# A nanobody against DOPA 4,5-dioxygenase

The target is DOPA 4,5-dioxygenase, an enzyme of betalain pigment synthesis in the fly agaric, Amanita muscaria. Its site is mostly loops, presenting prolines, exposed backbone and some acidic side chains.

Target sequence: MVPSFVVYSSWVNGRQRYIRQAFASILFYIIRDTTLSFPSHTTMSTKPETDLQTVLDSEIKEWHFHIYFHQNNAAEHQAALELRDAVLRLRQDGAFVAVPLFRVNMDPMGPHPVGSYEIWVPSETFASVFSYLCMNRGRLSILVHPLTREELRDHEIRNAWIGPSFPLNLANLPIKSDEIPLQYPSLKLGYSSTAHKMSLEERRKLGDDIEAVLRGEKEAARAPHRDA

Starting nanobody: EVQLVESGGGVVQPGRSLRLSCAASGFTISDYNMHWVRQAPGKGLEWIGNIGRGGATDYNPSLKSLVTISRDDSTNTLYLQMNSLRAEDTAIYYCARLHWHQPSSEQLRAGKYWGKGTLVTVSS

Predicted starting complex, target first:
Amino acid sequence: MVPSFVVYSSWVNGRQRYIRQAFASILFYIIRDTTLSFPSHTTMSTKPETDLQTVLDSEIKEWHFHIYFHQNNAAEHQAALELRDAVLRLRQDGAFVAVPLFRVNMDPMGPHPVGSYEIWVPSETFASVFSYLCMNRGRLSILVHPLTREELRDHEIRNAWIGPSFPLNLANLPIKSDEIPLQYPSLKLGYSSTAHKMSLEERRKLGDDIEAVLRGEKEAARAPHRDA
Amino acid sequence: EVQLVESGGGVVQPGRSLRLSCAASGFTISDYNMHWVRQAPGKGLEWIGNIGRGGATDYNPSLKSLVTISRDDSTNTLYLQMNSLRAEDTAIYYCARLHWHQPSSEQLRAGKYWGKGTLVTVSS
């Protein structure tokens, strides 16, 4: 998005002292991309969301993991296939739910700049899959992104990486969809789950109990006072 | 409200070229991933390729040398250029608006916004 040199140089250094670059037109161009696309057409909040109902209503329940490999590197290609086979075996054995696509891209496709394949993961087993991949990815890079209506943002700013990151080809991604596209609704997992959830009141009581326990911990950060 | 209408199909001799069109209404085609998909007689759906928001294209590797997808944003129209047609290219050709740039088989079957298709028959 933003070329980082002109706009970020003062920010990256942690100071508000701006380093003026030699070209005024470059400064305008860089600043434009940050402000022109967003301030006139969107309401953006820079503060973390803290309204509990809003946070619970927007909970991410489905994820993609994209396994990357340099497709002309035979060792990486083989490692990527062995990892997929291991995930499939472990799913069959009951370790977690994860759904790798059969198709393995041997060329860049969509946002993916190298060889890749996709794994769909519901929130019910996200932690198990994430943990497994941290321990077993070898040298492969993995893009992790949520599945929301906002496909571009999901890949650009809401992602995580296990391993070294790759620049993505984001221009092809739609900005948003009318609805969250459901991939495997018949599994009754993720956004299609009907499982019982703790009530809001139960969650608040859990929060209070946790704060009471942590009150005795010198090194634990204290929650802000609720009257704020 | 969303409509997709394919045209340009018909009978064509092997070795010839054909361009199909898909007129879209109810939405702006350049905001979405737009796809071509075909179904040969007695076969399942075969994804041909897409054109994304930024105008870049992705193709089924087995068809990549034979097809070109383009669009005209001023007329809200999607195109499929097919070259060196063969008898096995006989199929109903659909345009579709799908959510993902690289649809899985489940996403193809679950797609909501399809045209009615246009038949291409390649015969000598």

Every structure and every change in binding here is computed rather than measured. Numbering is sequential along each chain, with no antibody scheme, and residues belong to the nanobody unless marked as the target's. Each step mutates the current lead, the best design so far.

Initially, CDR1 and CDR2 meet the target's 171–175 loop, D58 and H101 lie against its 109–111 stretch, and R97 and K112 form salt bridges with target D178 and E179.

## CDR1 and CDR3 beside the target's prolines

Step 1 combines N33Y and W100S, and predicted affinity rises. In CDR1, asparagine touches only target P174, whereas tyrosine spreads across target N172, L173 and P174. In CDR3, serine gives up the tryptophan's packing against target L147 and P181, and the pose shifts. An aromatic ring against proline is a plausible source of the gain, though removing the bulky tryptophan may also help. This becomes the current lead.

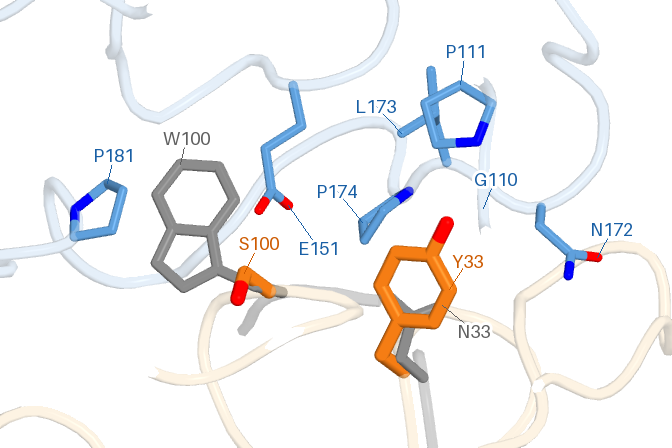
N33Y and W100S near target P174 and P181, with old side chains gray, new ones orange and target residues blue. Only one of the repeated predictions is pictured each time, with dashes for its possible hydrogen bonds; only those that persist from model to model count as bonds in the text.

Step 2, D31I with Q107V, leaves predicted affinity about level. The CDR1 isoleucine reaches target P3 and F5, where aspartate only grazed target P174. The CDR3 valine keeps target Q183 but loses target L182. Gains and losses may cancel, and the lead stays.

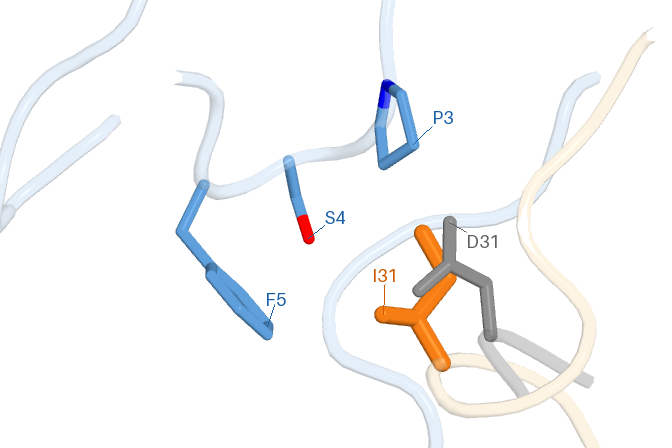
D31I beside target P3, S4 and F5.

In step 3, H99Y and Q102F in CDR3 are predicted to be tolerated, without benefit. Tyrosine retains the histidine's contact with target P181 and adds target S177. Phenylalanine stays against target M109 but cannot make the glutamine's hydrogen bond to target N105. Neither is kept.

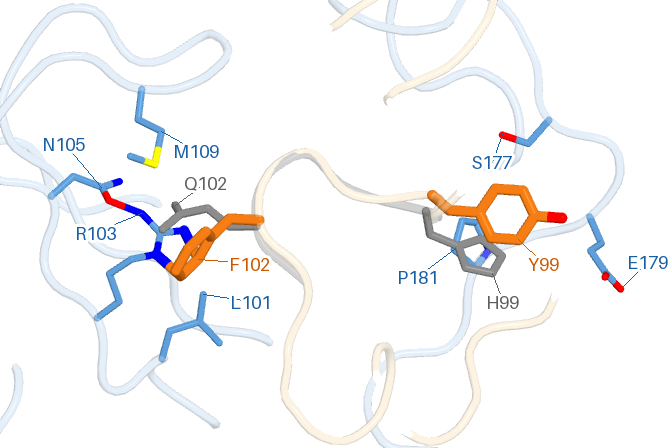
H99Y and Q102F among target N105, M109, S177 and P181.

## CDR2 and the neighboring loops

With T28S and D58N in step 4, predicted affinity falls. Position 28 in CDR1 has no stable contact either way, and N58 in CDR2 preserves the aspartate's packing against target M109 and hydrogen bond to the target G110 backbone. These contacts do not explain the drop, although elsewhere G55 loses its hydrogen bond to target N172. The pair is discarded.

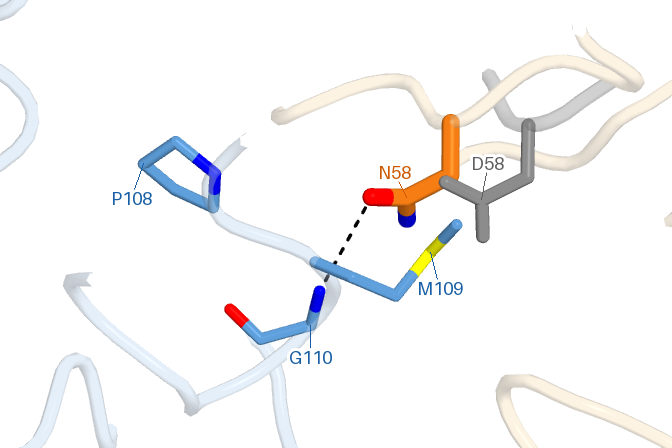
D58N next to target P108, M109 and G110.

Step 5 puts H99K and S104H into CDR3, a pair predicted to be severely damaging. Lysine stays on target P181 and adds a salt bridge to target E179, while histidine keeps the serine's contacts with target Q183 and Y184. But the nanobody moves, and both D58 and H101 lose contacts with target G110. The new ion pair apparently cannot compensate, so the lead stands.

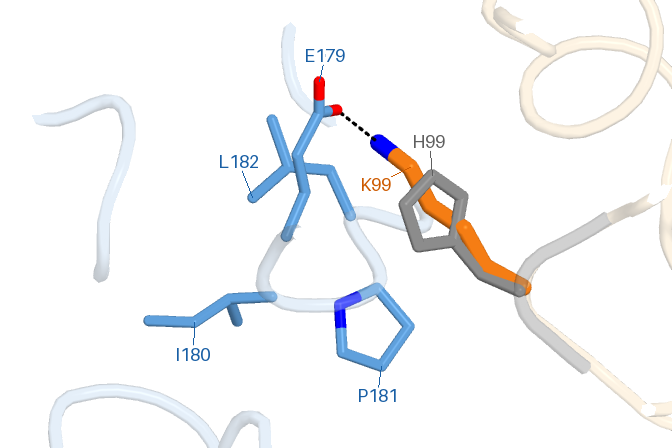
H99K near target E179 and P181, with the old binder superposed on the new pose.

A56L and Q107E, in step 6, are predicted to be advantageous. In CDR2, leucine keeps the alanine's backbone hydrogen bond to target N172 and adds packing against it. In CDR3, glutamate leaves target L182 and Q183, and the pose shifts away from target Y184. Better coverage of the target asparagine could help, but this step cannot separate the mutations. Both enter the current lead.

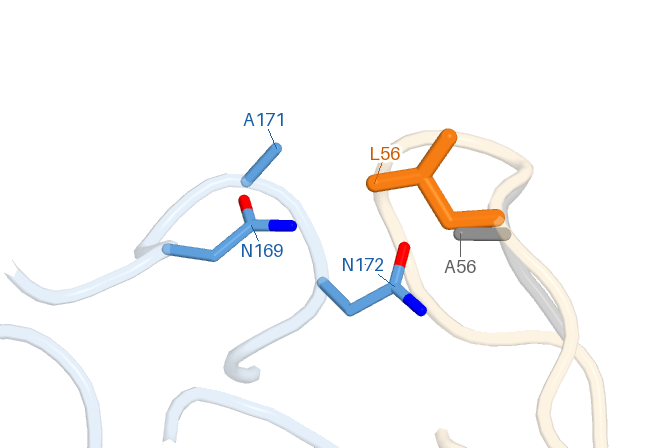
A56L beside target N169, A171 and N172.

Step 7 pairs Y33I with L56Y, and predicted affinity falls steeply. Isoleucine holds target P174 but no longer reaches target N172. Y56 still lies against that asparagine, yet the backbone hydrogen bonds to it from positions 54, 55 and 56 disappear. Either mutation might unseat the CDR2 turn, and neither is retained.

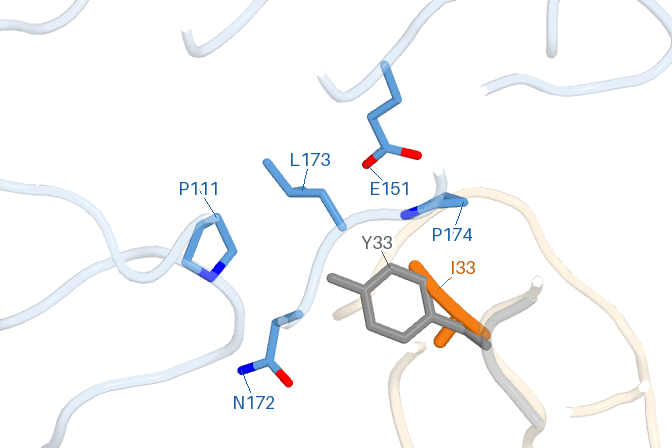
Y33I with target N172, L173 and P174.

## Around target P111, N172 and Q183

Step 8 brings H101E and E107Q, with little change in predicted affinity. E101 keeps target G110 and P111, loses target M109 and hydrogen bonds to target H112, but repulsion from nearby target E118 may offset that bond. Q107 regains target L182 and Q183. The lead is unchanged.

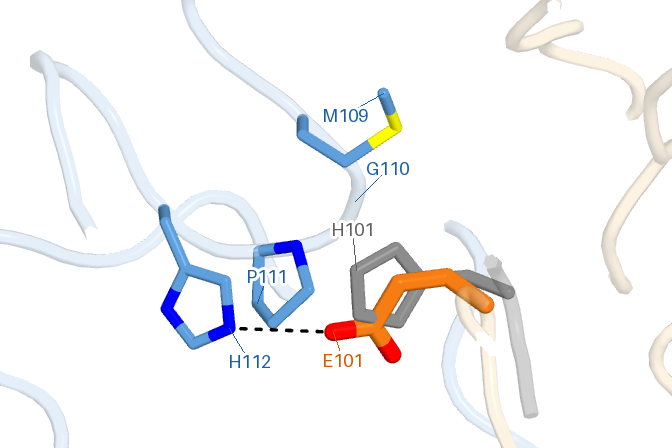
H101E against target M109, G110, P111 and H112.

L56I, alone in step 9, is predicted to be neutral. Isoleucine makes the same backbone hydrogen bond and packing with target N172 as leucine, so the branching of the side chain seems unimportant. Leucine stays.

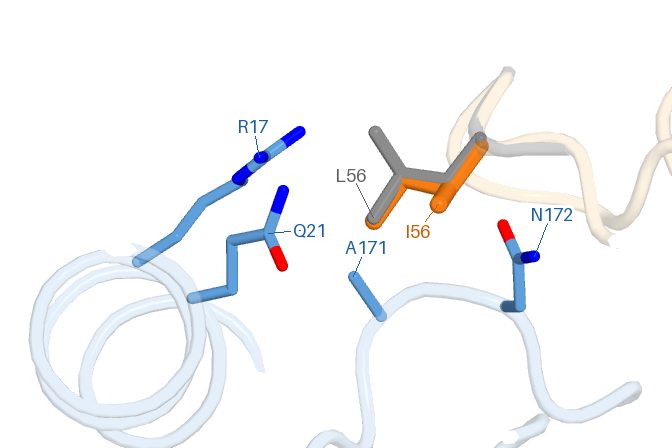
L56I near target A171 and N172, with the old binder overlaid on the new pose.

Step 10 makes the single reversion E107Q, and predicted affinity holds steady. Glutamine rests against target Q183, where glutamate has no lasting contact. E107 remains in the lead, but is unlikely to explain step 6 by itself.

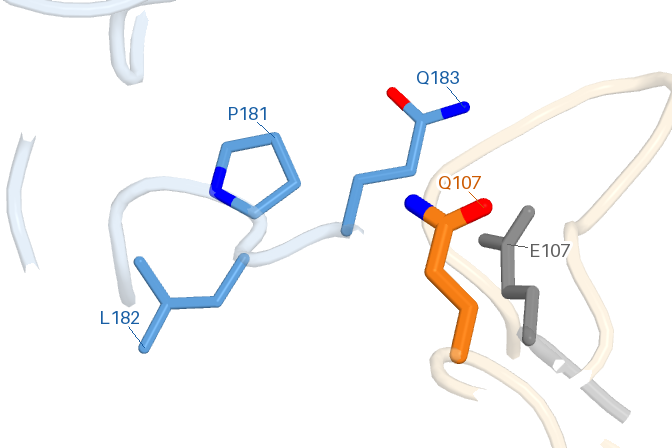
E107Q near target L182 and Q183, with the old binder aligned to the new pose.

Together, Y33N and H101D in step 11 are predicted to be highly damaging. Asparagine loses target N172 and only brushes target P174. Aspartate loses the histidine's packing along target 109–111 and sits near the like charge of target E151. Both patches are stripped at once, so the blame cannot be apportioned. The lead is retained.

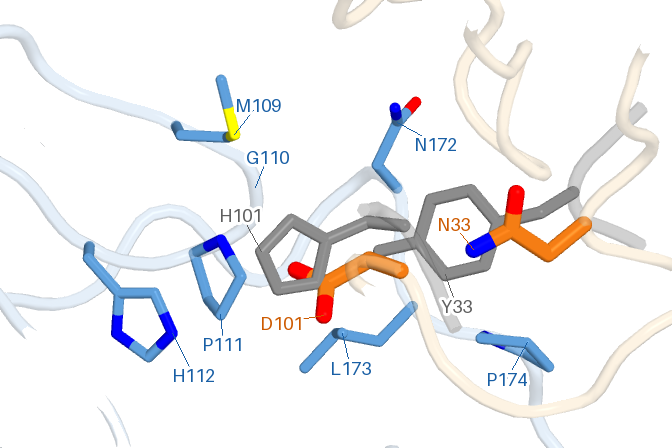
H101D and Y33N with target M109, P111, N172 and P174.

## The CDR2 turn and the middle of CDR3

For G54Q with D58L, step 12, predicted affinity falls sharply. In the lead, the G54 backbone bonds to target A171 and N172, and D58 to the target G110 backbone. The variant cannot be placed reliably, so its contacts are unknown, and it is dropped. A leucine side chain cannot hydrogen bond, and glutamine might strain the turn, but both explanations are conjecture.

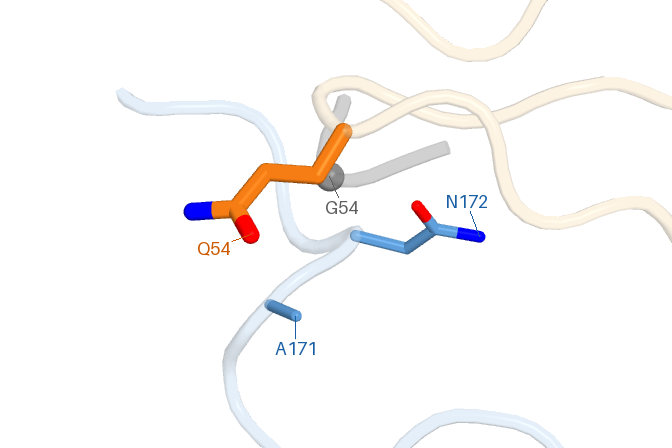
G54Q with target A171 and N172.

Step 13 joins L56A to P103I, and the combination is predicted to be damaging. Alanine loses the packing against target N172. Isoleucine trades the proline's backbone hydrogen bond with target R103 for contact with target F5. The pose shifts and Q102 loses its bond to target N105, suggesting a disturbed CDR3. Neither mutation is carried forward.

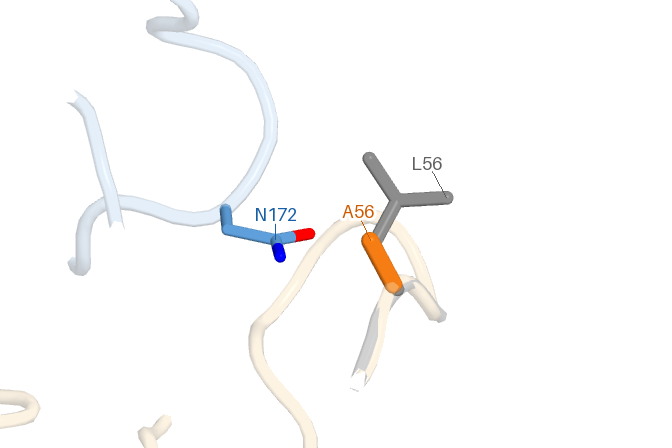
L56A beside target N172, with the old binder superposed on the new pose.

H101E by itself, in step 14, is predicted to be tolerated. Glutamate preserves the packing along target 109–111 and bonds to target H112, though it approaches acidic target E151. Its extra methylene may allow a reach that aspartate lacks in step 11. With no net gain, histidine stays.

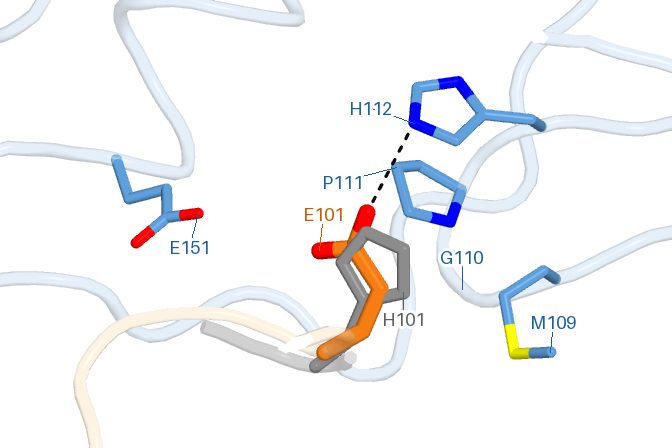
H101E among target M109, P111, H112 and E151.

Step 15 isolates L56A, and predicted affinity hardly moves. Packing against target N172 goes, but the backbone hydrogen bond survives. This points to P103I, or the combination, as the trouble in step 13. It also means that neither mutation from step 6 is individually required for that gain. The lead keeps leucine.

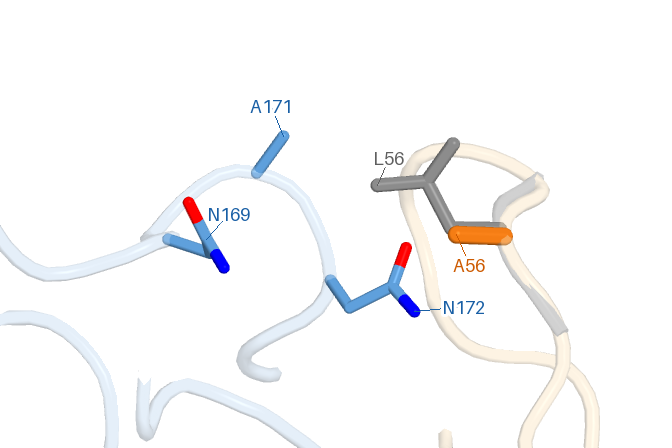
L56A next to target N169, A171 and N172.

In step 16, G54Q alone leaves predicted affinity essentially unchanged and is not adopted. Glutamine swaps the backbone hydrogen bond to target A171 for packing and keeps the bond to target N172. The collapse in step 12 therefore probably comes from D58L or from the pairing.

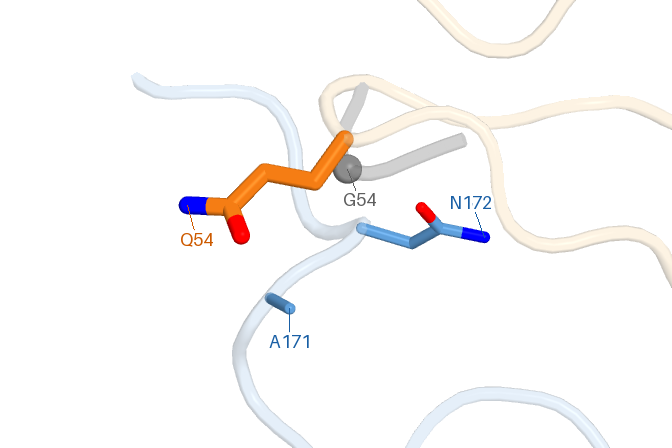
G54Q beside target A171 and N172.

## Around target P174 and R103

Step 17 combines Y33N with S104G, and predicted affinity falls a long way. Position 104 merely skims target L101 and R103 as either residue. N33 keeps target P174, but both it and R53 lose packing against target N172. The same losses occur in steps 7 and 11, making the missing tyrosine the likeliest cause. The lead stands.

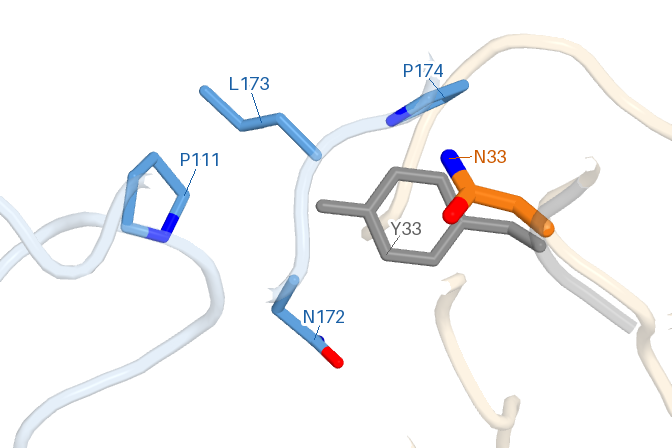
Y33N near target P111, N172, L173 and P174.

With P103W in step 18, predicted affinity rises slightly. Tryptophan gives up the proline's backbone hydrogen bond and only grazes target L101 and R103, so its own contacts do not explain the gain. The benefit may be indirect: as the pose shifts, Y32 bonds to target D178, Q102 bonds to target E118, and framework W47 meets target M109. The mutation joins the current lead.

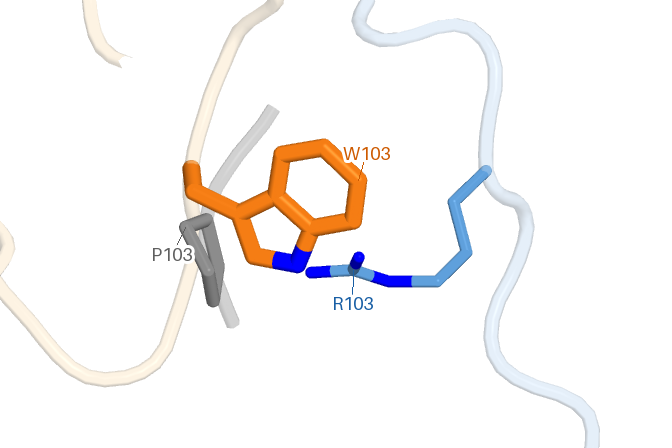
P103W beside target R103.

## The whole interface

The best design carries N33Y, A56L, W100S, P103W and Q107E. Its predicted affinity is far above that of the start, and its interface is modelled with confidence.

Final nanobody: EVQLVESGGGVVQPGRSLRLSCAASGFTISDYYMHWVRQAPGKGLEWIGNIGRGGLTDYNPSLKSLVTISRDDSTNTLYLQMNSLRAEDTAIYYCARLHSHQWSSEELRAGKYWGKGTLVTVSS

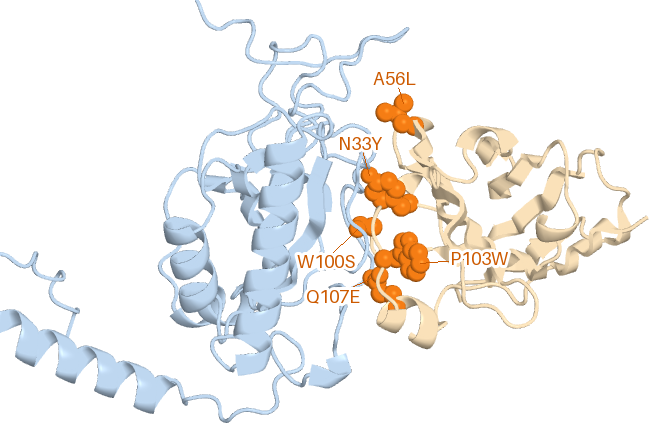
The final complex, with the target pale blue, the nanobody pale orange and side chains that differ from the start as orange spheres.

The predictions favor a binder that wraps the target's 171–175 loop. That means tyrosine at position 33, covering target N172 through P174, beside R53 and a CDR2 turn whose backbone hydrogen bonds to target A171 and N172. Every replacement of Y33 comes with a large predicted loss, although always alongside another mutation. The turn's side chains are freer: position 54 accepts glycine or glutamine, and position 56 alanine, leucine or isoleucine.

Against target 109–111, the predictions favor aspartate at position 58 and a residue at 101 long enough to pack there, either histidine or glutamate. R97 and K112 complement target D178 and E179, though neither is varied. Tryptophan is slightly preferred at 103, while 107 takes glutamate or glutamine equally well.

The changes to avoid, on the evidence of paired mutations, are smaller side chains at 33, leucine or asparagine at 58, aspartate at 101, isoleucine at 103, and H99K with S104H. New peripheral contacts, even a salt bridge, are not expected to make up for a looser hold on either target loop.